# An antibody Fv against the antitoxin PasI

A cysteine near the very end of the target, preceded by two leucines and followed only by two glycines, was the most distinctive residue of this site. The target was PasI (RatB) from Sporomusaceae, the antitoxin component of the RatAB module and a member of the ubiquitin-RnfH superfamily. All structures and binding effects here were computed, not measured at the bench.

Target sequence: MKQITIEIQCRLPADKKTLSLQASPGATVAEVLAEAGLTGISEAIVVYNGQAVCPDDKLTADGVIIILPLLCGG

Starting Fv: VH: QVKLQQSGAEFVKAGASVKLSCKTSGYDFLYYNTHWVKQSPGQGLEWIGEIFPKYGNTNYNQKFKGKATLTVDKSSSTAYMHLNSLTSEDSAVYYCTSSDVIMTSWGQGTTVTVSS VL: DIELTQSPLSLPVSLGDQASISCTSSQSVRLNKVNTLLHWYLQKPGQSPKLLIYTASNRASGVPDRFSGSGSGTDFTLKISRVEAADLGIYFCSQNLKISWTFGGGTKLEIK

In silico complex, binder last:
């Protein structure tokens, strides 16, 4: 099964980093972030190729996940 | 400094096509969505669609599928919108705008005037 | 698509008045427990729209604190505590919870 390439840009001030990994098509956002060691970001906004996504949303193509700072303090 | 510089006004006849440009600078063009938004005279704002330049993937408002085509030139950090089969209903100001998740930077707008 | 309905369409004020603008969505625009993807823009005459409030209640950089946003779920309000001449123009709410961005029809803030 063909892997997809996911670039991850964490833009959180305390944990800025960029990395790339391979995932199976249909992996969830949560699974990919966990593989990248990026857990505990439940209140951040996660964007996949420009669209806000939830942890259970699936990744089906090469792309970029961007993790943005918490925008409001709940 | 973030800048989105749009191409000049277009005066075209009905049935023609037009290609609008949006030259960007001051940010990482490949990793921010570029959107296009229509504003008819005295009207509200309508989202046309978006393109993610790194991979070229697009999403369109259903109303504009078949009317608008979004492309980019990665090397010049420029986004384009092609509008086909123009009618007087396409006369509007068209904005490009960039987003990480929120539209924060807007171009100055390009006026398209379609004559019969 | 999520429809956004603004009220009123025109809001005449005197300088120094309080102003209140409503935006109602056809369905929830809540992304998660803390983030709601409802935004406010101001378009001054002859200018492009500018971001005013993002995620319901957060002021964009440089926006004075006399602007405040509130609401959750489907009902949202933008308040201006003391209207200044620079605040005149058309206010739009917008959402991007789904793929398609949508905008409210606009509220024109103008002098009585």
């Amino acid at each position: 099964m063909k892997q997809i390439t996911i670039e991850i840009q964490c833009r959180l001030p305390a944990d800025k980093k960029t990395l790339s990994l391979q995932a199976s098509p249909g992996a969830t956002v949560a699974e990919v972030l966990a593989e990248a060691g990026l857990t505990g970001i439940s209140e951040a906004i996660v964007v996949y190729n420009g669209q806000a996504v939830c942890p259970d949303d699936k990744l089906t193509a090469d792309g970029v996940i961007i993790i943005l700072p918490l925008l409001c303090g709940g | 400094q973030v800048k989105l510089q749009q191409s000049g006004a277009e005066f075209v006849k009905a049935g023609a096509s037009v290609k609008l440009s949006c030259k960007t600078s001051g940010y990482d063009f490949l990793y921010y969505n570029t959107h296009w938004v229509k504003q008819s005279p005295g009207q509200g704002l309508e989202w046309i669609g978006e393109i993610f330049p790194k991979y070229g993937n697009t999403n369109y408002n259903q109303k504009f599928k078949g009317k608008a085509t979004l492309t980019v030139d990665k090397s010049s950090s420029t986004a384009y919108m092609h509008l086909n089969s123009l009618t007087s209903e396409d006369s509007a100001v068209y904005y490009c705008t960039s987003s990480d998740v929120i539209m924060t930077s807007w171009g100055q707008g390009t006026t398209v005037t379609v004559s019969s | 698509d999520i429809e956004l309905t603004q009220s009123p369409l025109s809001l005449p004020v005197s300088l120094g008045d309080q102003a209140s603008i409503s935006c109602t969505s056809s369905q929830s625009v809540r992304l998660n427990k803390v983030n709601t993807l409802l935004h406010w823009y101001l378009q001054k005459p002859g200018q492009s729209p500018k971001l005013l409030i993002y995620t319901a209640s957060n002021r964009a950089s440089g926006v004075p604190d006399r602007f405040s946003g509130s609401g959750s779920g489907t009902d949202f309000t933008l308040k201006i505590s003391r209207v200044e001449a620079a605040d005149l123009g058309i206010y739009f709410c917008s959402q991007n919870l789904k793929i398609s961005w949508t905008f409210g029809g606009g509220t024109k803030l103008e002098i009585k």

Numbering ran sequentially along each chain, without an antibody scheme. Each variant was built on the best design so far, the template, and compared with it.

In the starting model, the first two heavy-chain loops lay over the target's Glu7, Arg11, Asn49, Gly50 and Asp62 to Val64, while CDR-H3 met its Ile45, Val47 and Leu68. The light chain placed CDR-L1 against the target's Glu43, Ile45 and Ala52, and CDR-L2 against Leu71 and Cys72 of its tail.

## The surface around the target's Glu7, Asn49 and Val64

With heavy-chain Y31K, K54S and I102V introduced, predicted affinity fell sharply. Heavy-chain Tyr31, in CDR-H1, had hydrogen-bonded to the target's Glu7 and rested against Val64. Heavy-chain Lys54 and Ile102 had only grazed the target's Glu7 and Leu71, respectively. A lysine near a glutamate looked reasonable on charge alone, but it offered no flat ring for packing. The variant gave no reliable pose, so the loss could not be traced to any one swap.

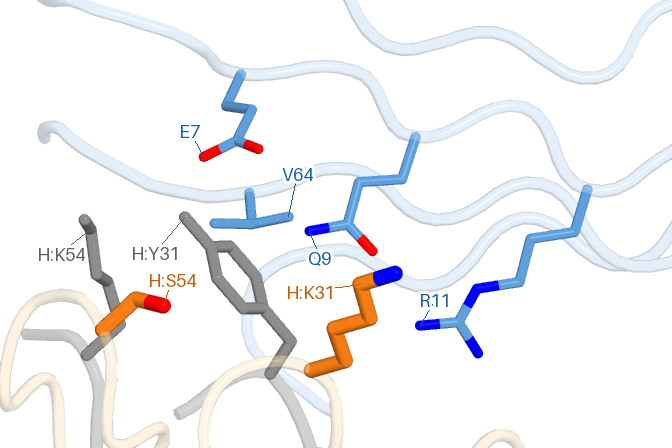
Heavy-chain Y31K and K54S near the target's Glu7, Gln9, Arg11 and Val64, with old side chains in gray, new ones in orange and target residues in blue. Throughout, dashed lines are the polar contacts of just the one model drawn; the text follows the consensus of the predictions, so the two can differ.

The variant carrying heavy-chain N57D and light-chain L37R was predicted to engage the target far more weakly. Both positions had been marginal, with heavy-chain Asn57 just reaching the target's Asn49 and light-chain Leu37 brushing its Ile45 and Ala52. Each swap put a charge beside uncharged surface, where shedding water may have been costly, but there was no trustworthy model of the complex to confirm that.

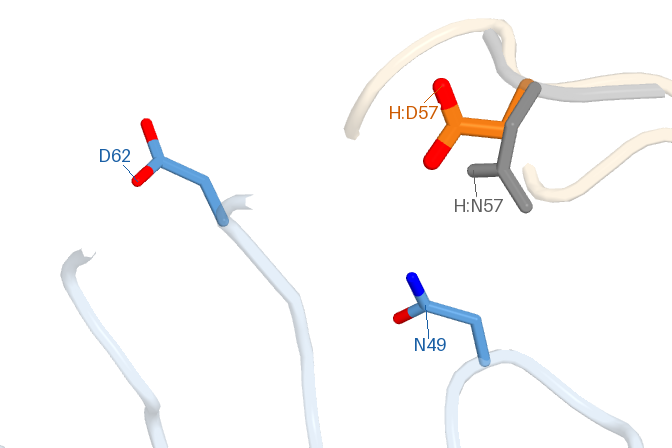
Heavy-chain N57D near the target's Asn49 and Asp62, with the variant laid onto the earlier design's pose.

For heavy-chain Y31L with F52W, computed binding was much lower. Leucine could not supply the hydrogen bond from heavy-chain Tyr31 to the target's Glu7. In CDR-H2, tryptophan needed more room than Phe52, which had sat against the target's Asn49 and Val64. Either change could have hurt, and the variant could not be placed with confidence. The starting design remained the template.

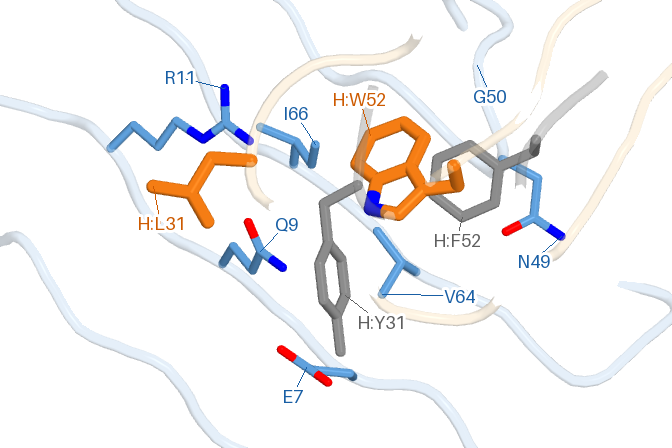
Heavy-chain F52W and Y31L among target residues including Glu7, Asn49, Gly50 and Val64.

## The patch around the target's Ala52

The pairing of heavy-chain M103D with light-chain L31I was favorable for predicted binding, and it became the template. Light-chain Leu31, in CDR-L1, had lain against the target's Ile45 and Ala52. Isoleucine, also hydrophobic but branched closer to the backbone, lay along Ala52, Val53 and Cys54 instead. Heavy-chain residue 103 had no persistent contact before or after.

The heavy chain also resettled: its Phe52 gained the target's Gly50, its Lys54 replaced its Tyr55 against Val64, and its Val101 traded Ile45 for Ala52. Heavy-chain Tyr32 lost its hydrogen bond to the target's Arg11. A better fit of the isoleucine was plausible, but the two swaps were never separated.

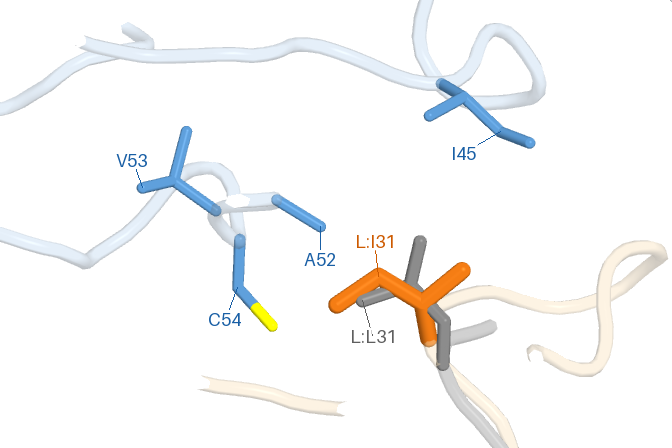
Light-chain L31I beside the target's Ile45, Ala52, Val53 and Cys54.

Once light-chain I31F and N58M were in the sequence, expected affinity was far lower. A rigid ring replaced the compact isoleucine on the target's Ala52 to Cys54, while light-chain Asn58, in CDR-L2, had by now only skimmed the target's Leu71 and Cys72. The phenylalanine may have fitted poorly, although without a dependable pose the methionine could not be cleared.

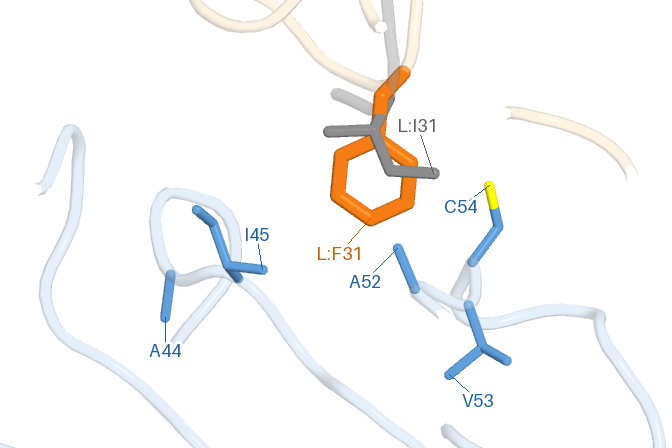
Light-chain I31F near the target's Ala44, Ile45 and Ala52 to Cys54.

Introduced into the template, heavy-chain Y31F and V101F produced no net change in modelled binding, and neither was kept. Lacking the hydroxyl, heavy-chain Phe31 left the target's Glu7 and Gln9 and lay on Val64 and Ile66. In CDR-H3, Phe101 kept the valine's contacts with the target's Val47 and Ala52 and spread onto Gly50, Gln51 and Leu68. Heavy-chain Asn57 gained a hydrogen bond to the target's Asn49 backbone, but heavy-chain Lys54 and Asp100 came away from Val64 and Leu68. The larger side chain was accommodated, and the gains and losses seemed to cancel.

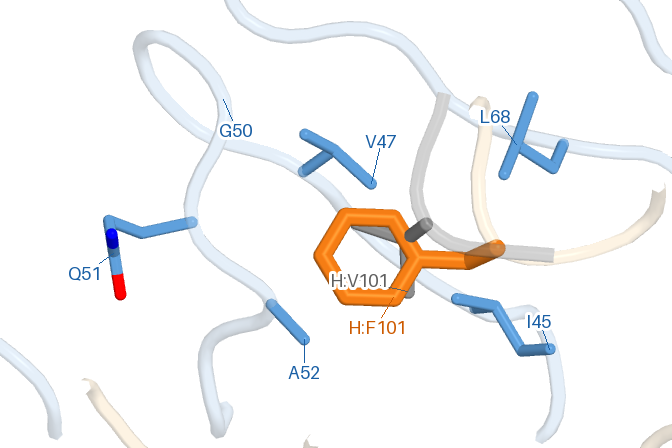
Heavy-chain V101F among target residues including Val47, Gly50, Gln51, Ala52 and Leu68.

## The target's tail and the heavy-chain edge

With light-chain Y54F introduced, predicted affinity rose, and the swap was carried forward. This framework tyrosine had leaned on the target's Leu71. Removing a hydroxyl beside a leucine-rich tail made chemical sense, since a polar group is costly to bury without a partner. The contacts did not explain the gain, however: the phenylalanine had no lasting contact in this model, and heavy-chain Ile102 also lost the target's Leu71.

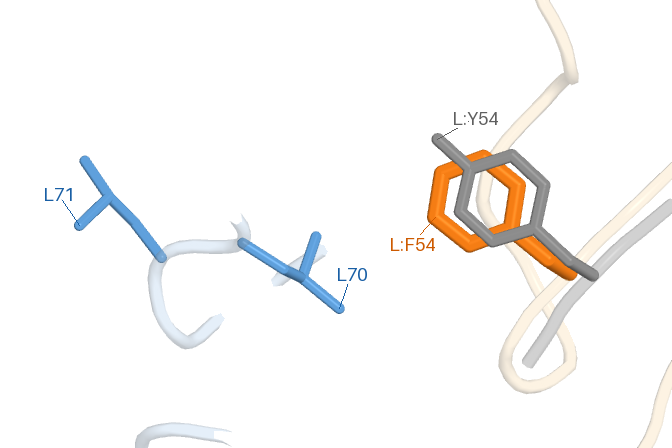
Light-chain Y54F near the target's Leu70 and Leu71.

The heavy-chain D100N variant's predicted engagement with the target remained steady, and the template was unchanged. Asparagine, similar in shape to aspartate but neutral, met the target's Leu68 as before. Elsewhere, heavy-chain Asp28 formed a salt bridge with the target's Arg11, and heavy-chain Asp103 reached its Cys72 and hydrogen-bonded to its Gly73 backbone. These additions brought no clear benefit, perhaps because exposed polar contacts compete with water.

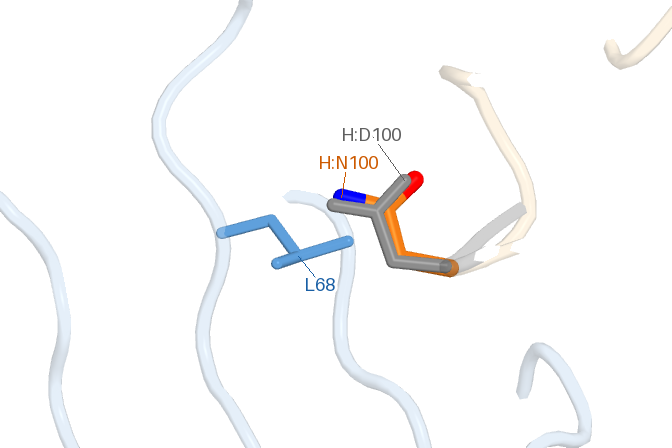
Heavy-chain D100N beside the target's Leu68.

For heavy-chain Y31F with N33F, computed binding was far lower, and no convincing pose emerged. Heavy-chain Tyr31 had bonded to the target's Glu7, while heavy-chain Asn33 had nestled against its Gly50 and hydrogen-bonded to the backbone there. Phenylalanine could make neither bond. Because Y31F had been tolerated alongside V101F, suspicion fell on N33F, which put a bulky ring where a small amide had approached the main chain. That swap was not tested alone.

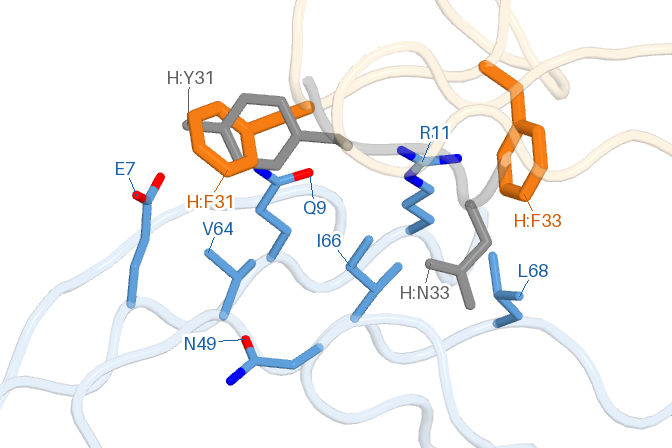
Heavy-chain Y31F and N33F with target residues including Glu7, Asn49, Val64 and Ile66.

The combination of heavy-chain D28S, Y32E and D100N was favorable for modelled binding and became the template. In CDR-H1, Tyr32 had only brushed the target's Arg11, and neither Glu32 nor Ser28 held a steady contact. Heavy-chain Asn100 stayed on the target's Leu68, while heavy-chain Tyr31 let go of its Glu7 and Gln9, hydrogen bond included. Nothing in these contacts accounted for the improvement. Since D100N alone had been neutral, the CDR-H1 swaps probably contributed, either by themselves or together with it.

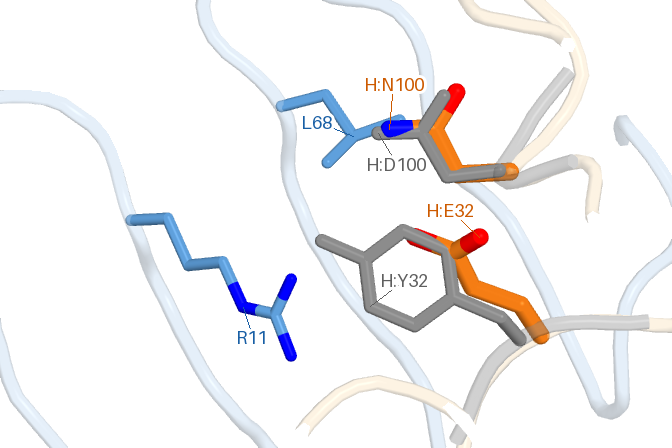
Heavy-chain D100N and Y32E with the target's Leu68 and Arg11.

Once heavy-chain D103K and light-chain F54Y were in the sequence, expected affinity was essentially unchanged, and the pair was not retained. In this template, heavy-chain Asp103 touched the target's Cys72 and bonded to its Gly73 backbone, and light-chain Phe54 now lay across its Leu70, Leu71 and Cys72. The lysine made no stable contact, and the tyrosine scarcely reached Leu71. Losing so much for so little suggested that these tail contacts were loosely held, and that the advantage of phenylalanine depended on context.

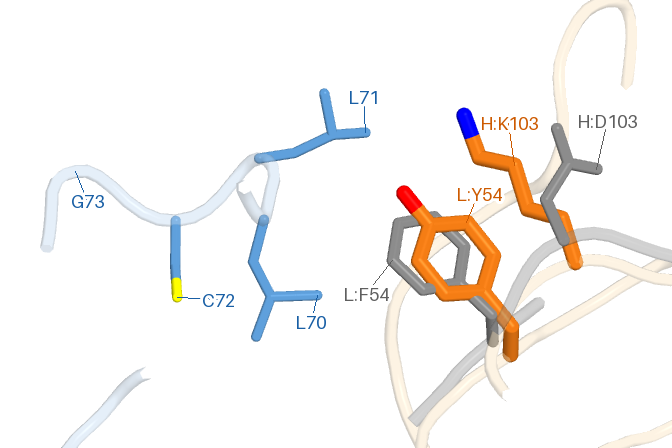
Light-chain F54Y and heavy-chain D103K beside the target's Leu70 to Gly73.

Placed in the template, light-chain S61D produced no net change in predicted binding and was not carried forward. Ser61, in CDR-L2, had touched the target's Gly73 and shared a main-chain hydrogen bond with its Cys72. Aspartate kept neither interaction, which again fitted a mobile tail that contributed little at its tip.

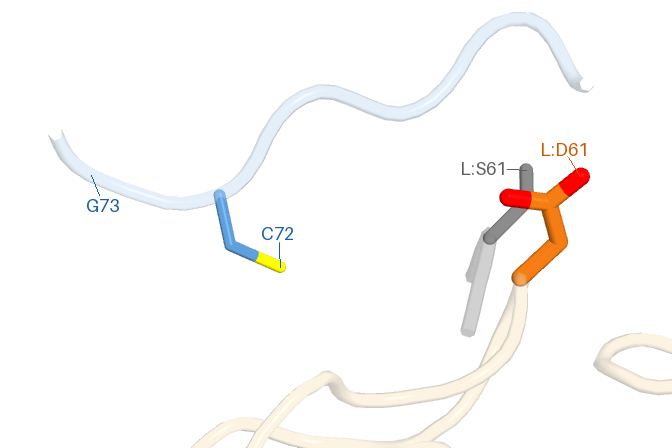
Light-chain S61D near the target's Cys72 and Gly73.

## The target's stretch from Glu43 to Cys54

With light-chain I31E introduced, modelled affinity fell steeply. The isoleucine had covered the target's Ala52 and Val53, whereas glutamate found no steady partner. Its neighbours suffered too: light-chain Asn32 and Asn35 lost their hydrogen bonds to the target's backbone at Ala44 and Glu43, and Asn35 came off Ile45. As a lone swap, this was good evidence that a carboxylate did not suit the nonpolar patch, and it suggested that the isoleucine helped seat the whole loop.

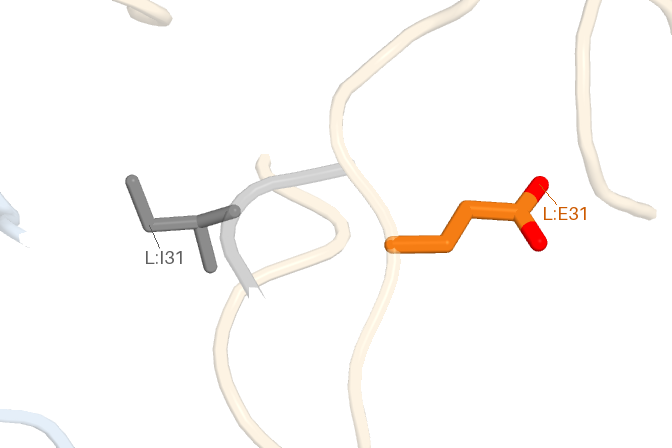
Light-chain I31E, with the old binder laid onto the new pose and no target residue close enough to be drawn.

The heavy-chain F52L variant's engagement with the target was predicted to weaken. Phenylalanine had covered the target's Asn49 and Gly50, while leucine touched Asn49 and Val64. Heavy-chain Asn33 lost both its packing and its hydrogen bond at the target's Gly50, and heavy-chain Val101 left Ala52. Heavy-chain Tyr31 regained the target's Glu7 and Gln9, which did not compensate. Glycine leaves the backbone exposed, and a flat ring probably lay on it better than a branched side chain could.

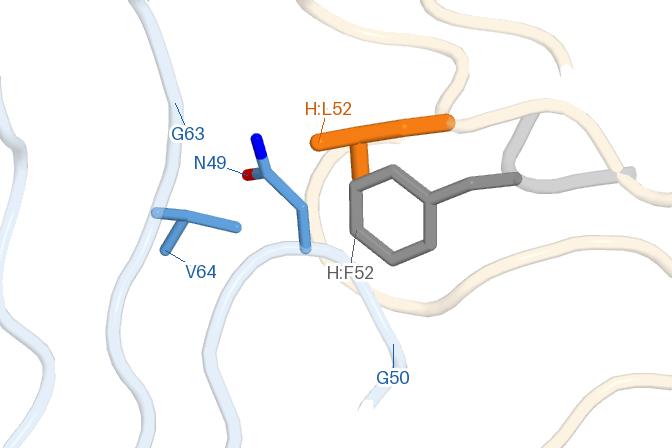
Heavy-chain F52L beside the target's Asn49, Gly50, Gly63 and Val64.

For heavy-chain E50Y with light-chain I31G, computed binding was much lower. Heavy-chain Glu50, in CDR-H2, had hydrogen-bonded to the target's Gln51, and tyrosine merely rested against it. Light-chain Gly31, with no side chain, gave up the target's Ala52 and Val53 and only grazed Cys54. Light-chain Val34 gained the target's Leu70, but light-chain Asn32 and Asn35 lost the same contacts as with I31E. That resemblance implicated the glycine, though the heavy-chain swap may have shared the cost.

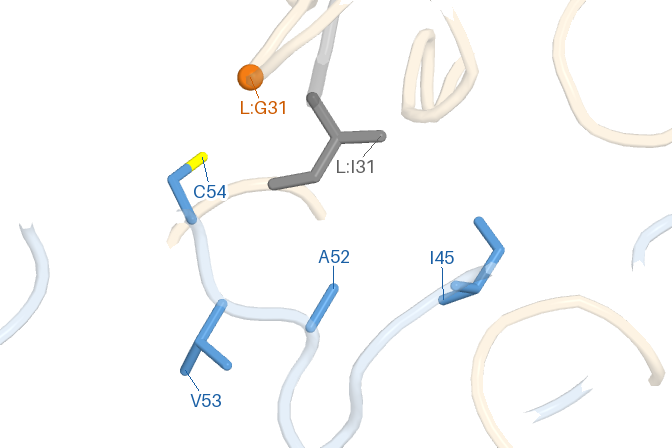
Light-chain I31G near the target's Ile45, Ala52, Val53 and Cys54.

Heavy-chain F52E together with light-chain I31Y and V34S was unfavorable for predicted binding. The light chain looked well engaged: its Tyr31 covered the target's Ile45, Ala52 and Val53 and bonded to the backbone of Val46 and Val53, while its Ser34 added hydrogen bonds to Glu43. Heavy-chain Tyr31 also gained bonds to the target's Glu7 and Arg11. However, heavy-chain Glu52 left the target's Asn49 and Gly50 for Val64, and heavy-chain Asn33 again lost Gly50. This echo of F52L suggested that losing the ring outweighed the new bonds, although the swaps were not isolated.

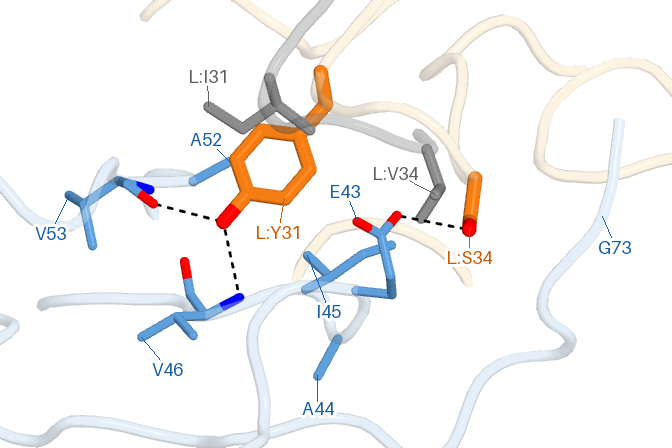
Light-chain I31Y and V34S with target residues including Glu43, Ile45, Val46, Ala52 and Val53.

## The whole interface

The best design carried heavy-chain D28S, Y32E, D100N and M103D with light-chain L31I and Y54F. Its predicted binding was far better than that of the starting Fv, and its interface was modelled with moderate confidence.

Final Fv: VH: QVKLQQSGAEFVKAGASVKLSCKTSGYSFLYENTHWVKQSPGQGLEWIGEIFPKYGNTNYNQKFKGKATLTVDKSSSTAYMHLNSLTSEDSAVYYCTSSNVIDTSWGQGTTVTVSS VL: DIELTQSPLSLPVSLGDQASISCTSSQSVRINKVNTLLHWYLQKPGQSPKLLIFTASNRASGVPDRFSGSGSGTDFTLKISRVEAADLGIYFCSQNLKISWTFGGGTKLEIK

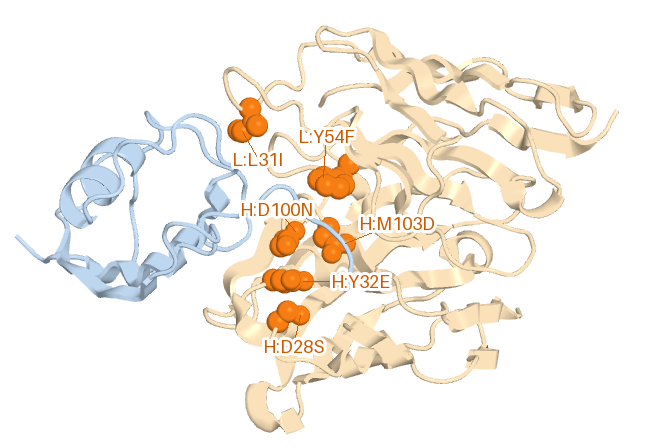
The whole final complex, with the target in pale blue, the binder in pale orange and side chains that differ from the start as orange spheres.

The predictions favored a binder that held the target from Glu43 to Val53. At light-chain position 31 they preferred a hydrophobic side chain on the target's Ala52 and Val53, with isoleucine in the best design and light-chain Asn32 and Asn35 bonding to the nearby backbone. At the target's Asn49 and Gly50 they favored the flat ring of heavy-chain Phe52 beside the small amide of heavy-chain Asn33. Hydrophobic heavy-chain Val101 and Ile102 covered the target's Ile45, Val47, Ala52 and Leu68, and there was room for phenylalanine at position 101. Near the tail, light-chain Phe54 was preferred to tyrosine when compared alone.

The models argued against an acidic residue or glycine at light-chain 31 and against replacing heavy-chain Phe52. More tentatively, because the swaps came in groups, they disfavored phenylalanine at light-chain 31 or heavy-chain 33, nonaromatic residues at heavy-chain 31, and new charges at heavy-chain 57 and light-chain 37. Hydrogen bonds to the target's Glu7, Arg11, Cys72 and Gly73 came and went without tracking predicted affinity, so the predictions favored keeping the fit around its Gly50 and Ala52 over adding bonds at the edges.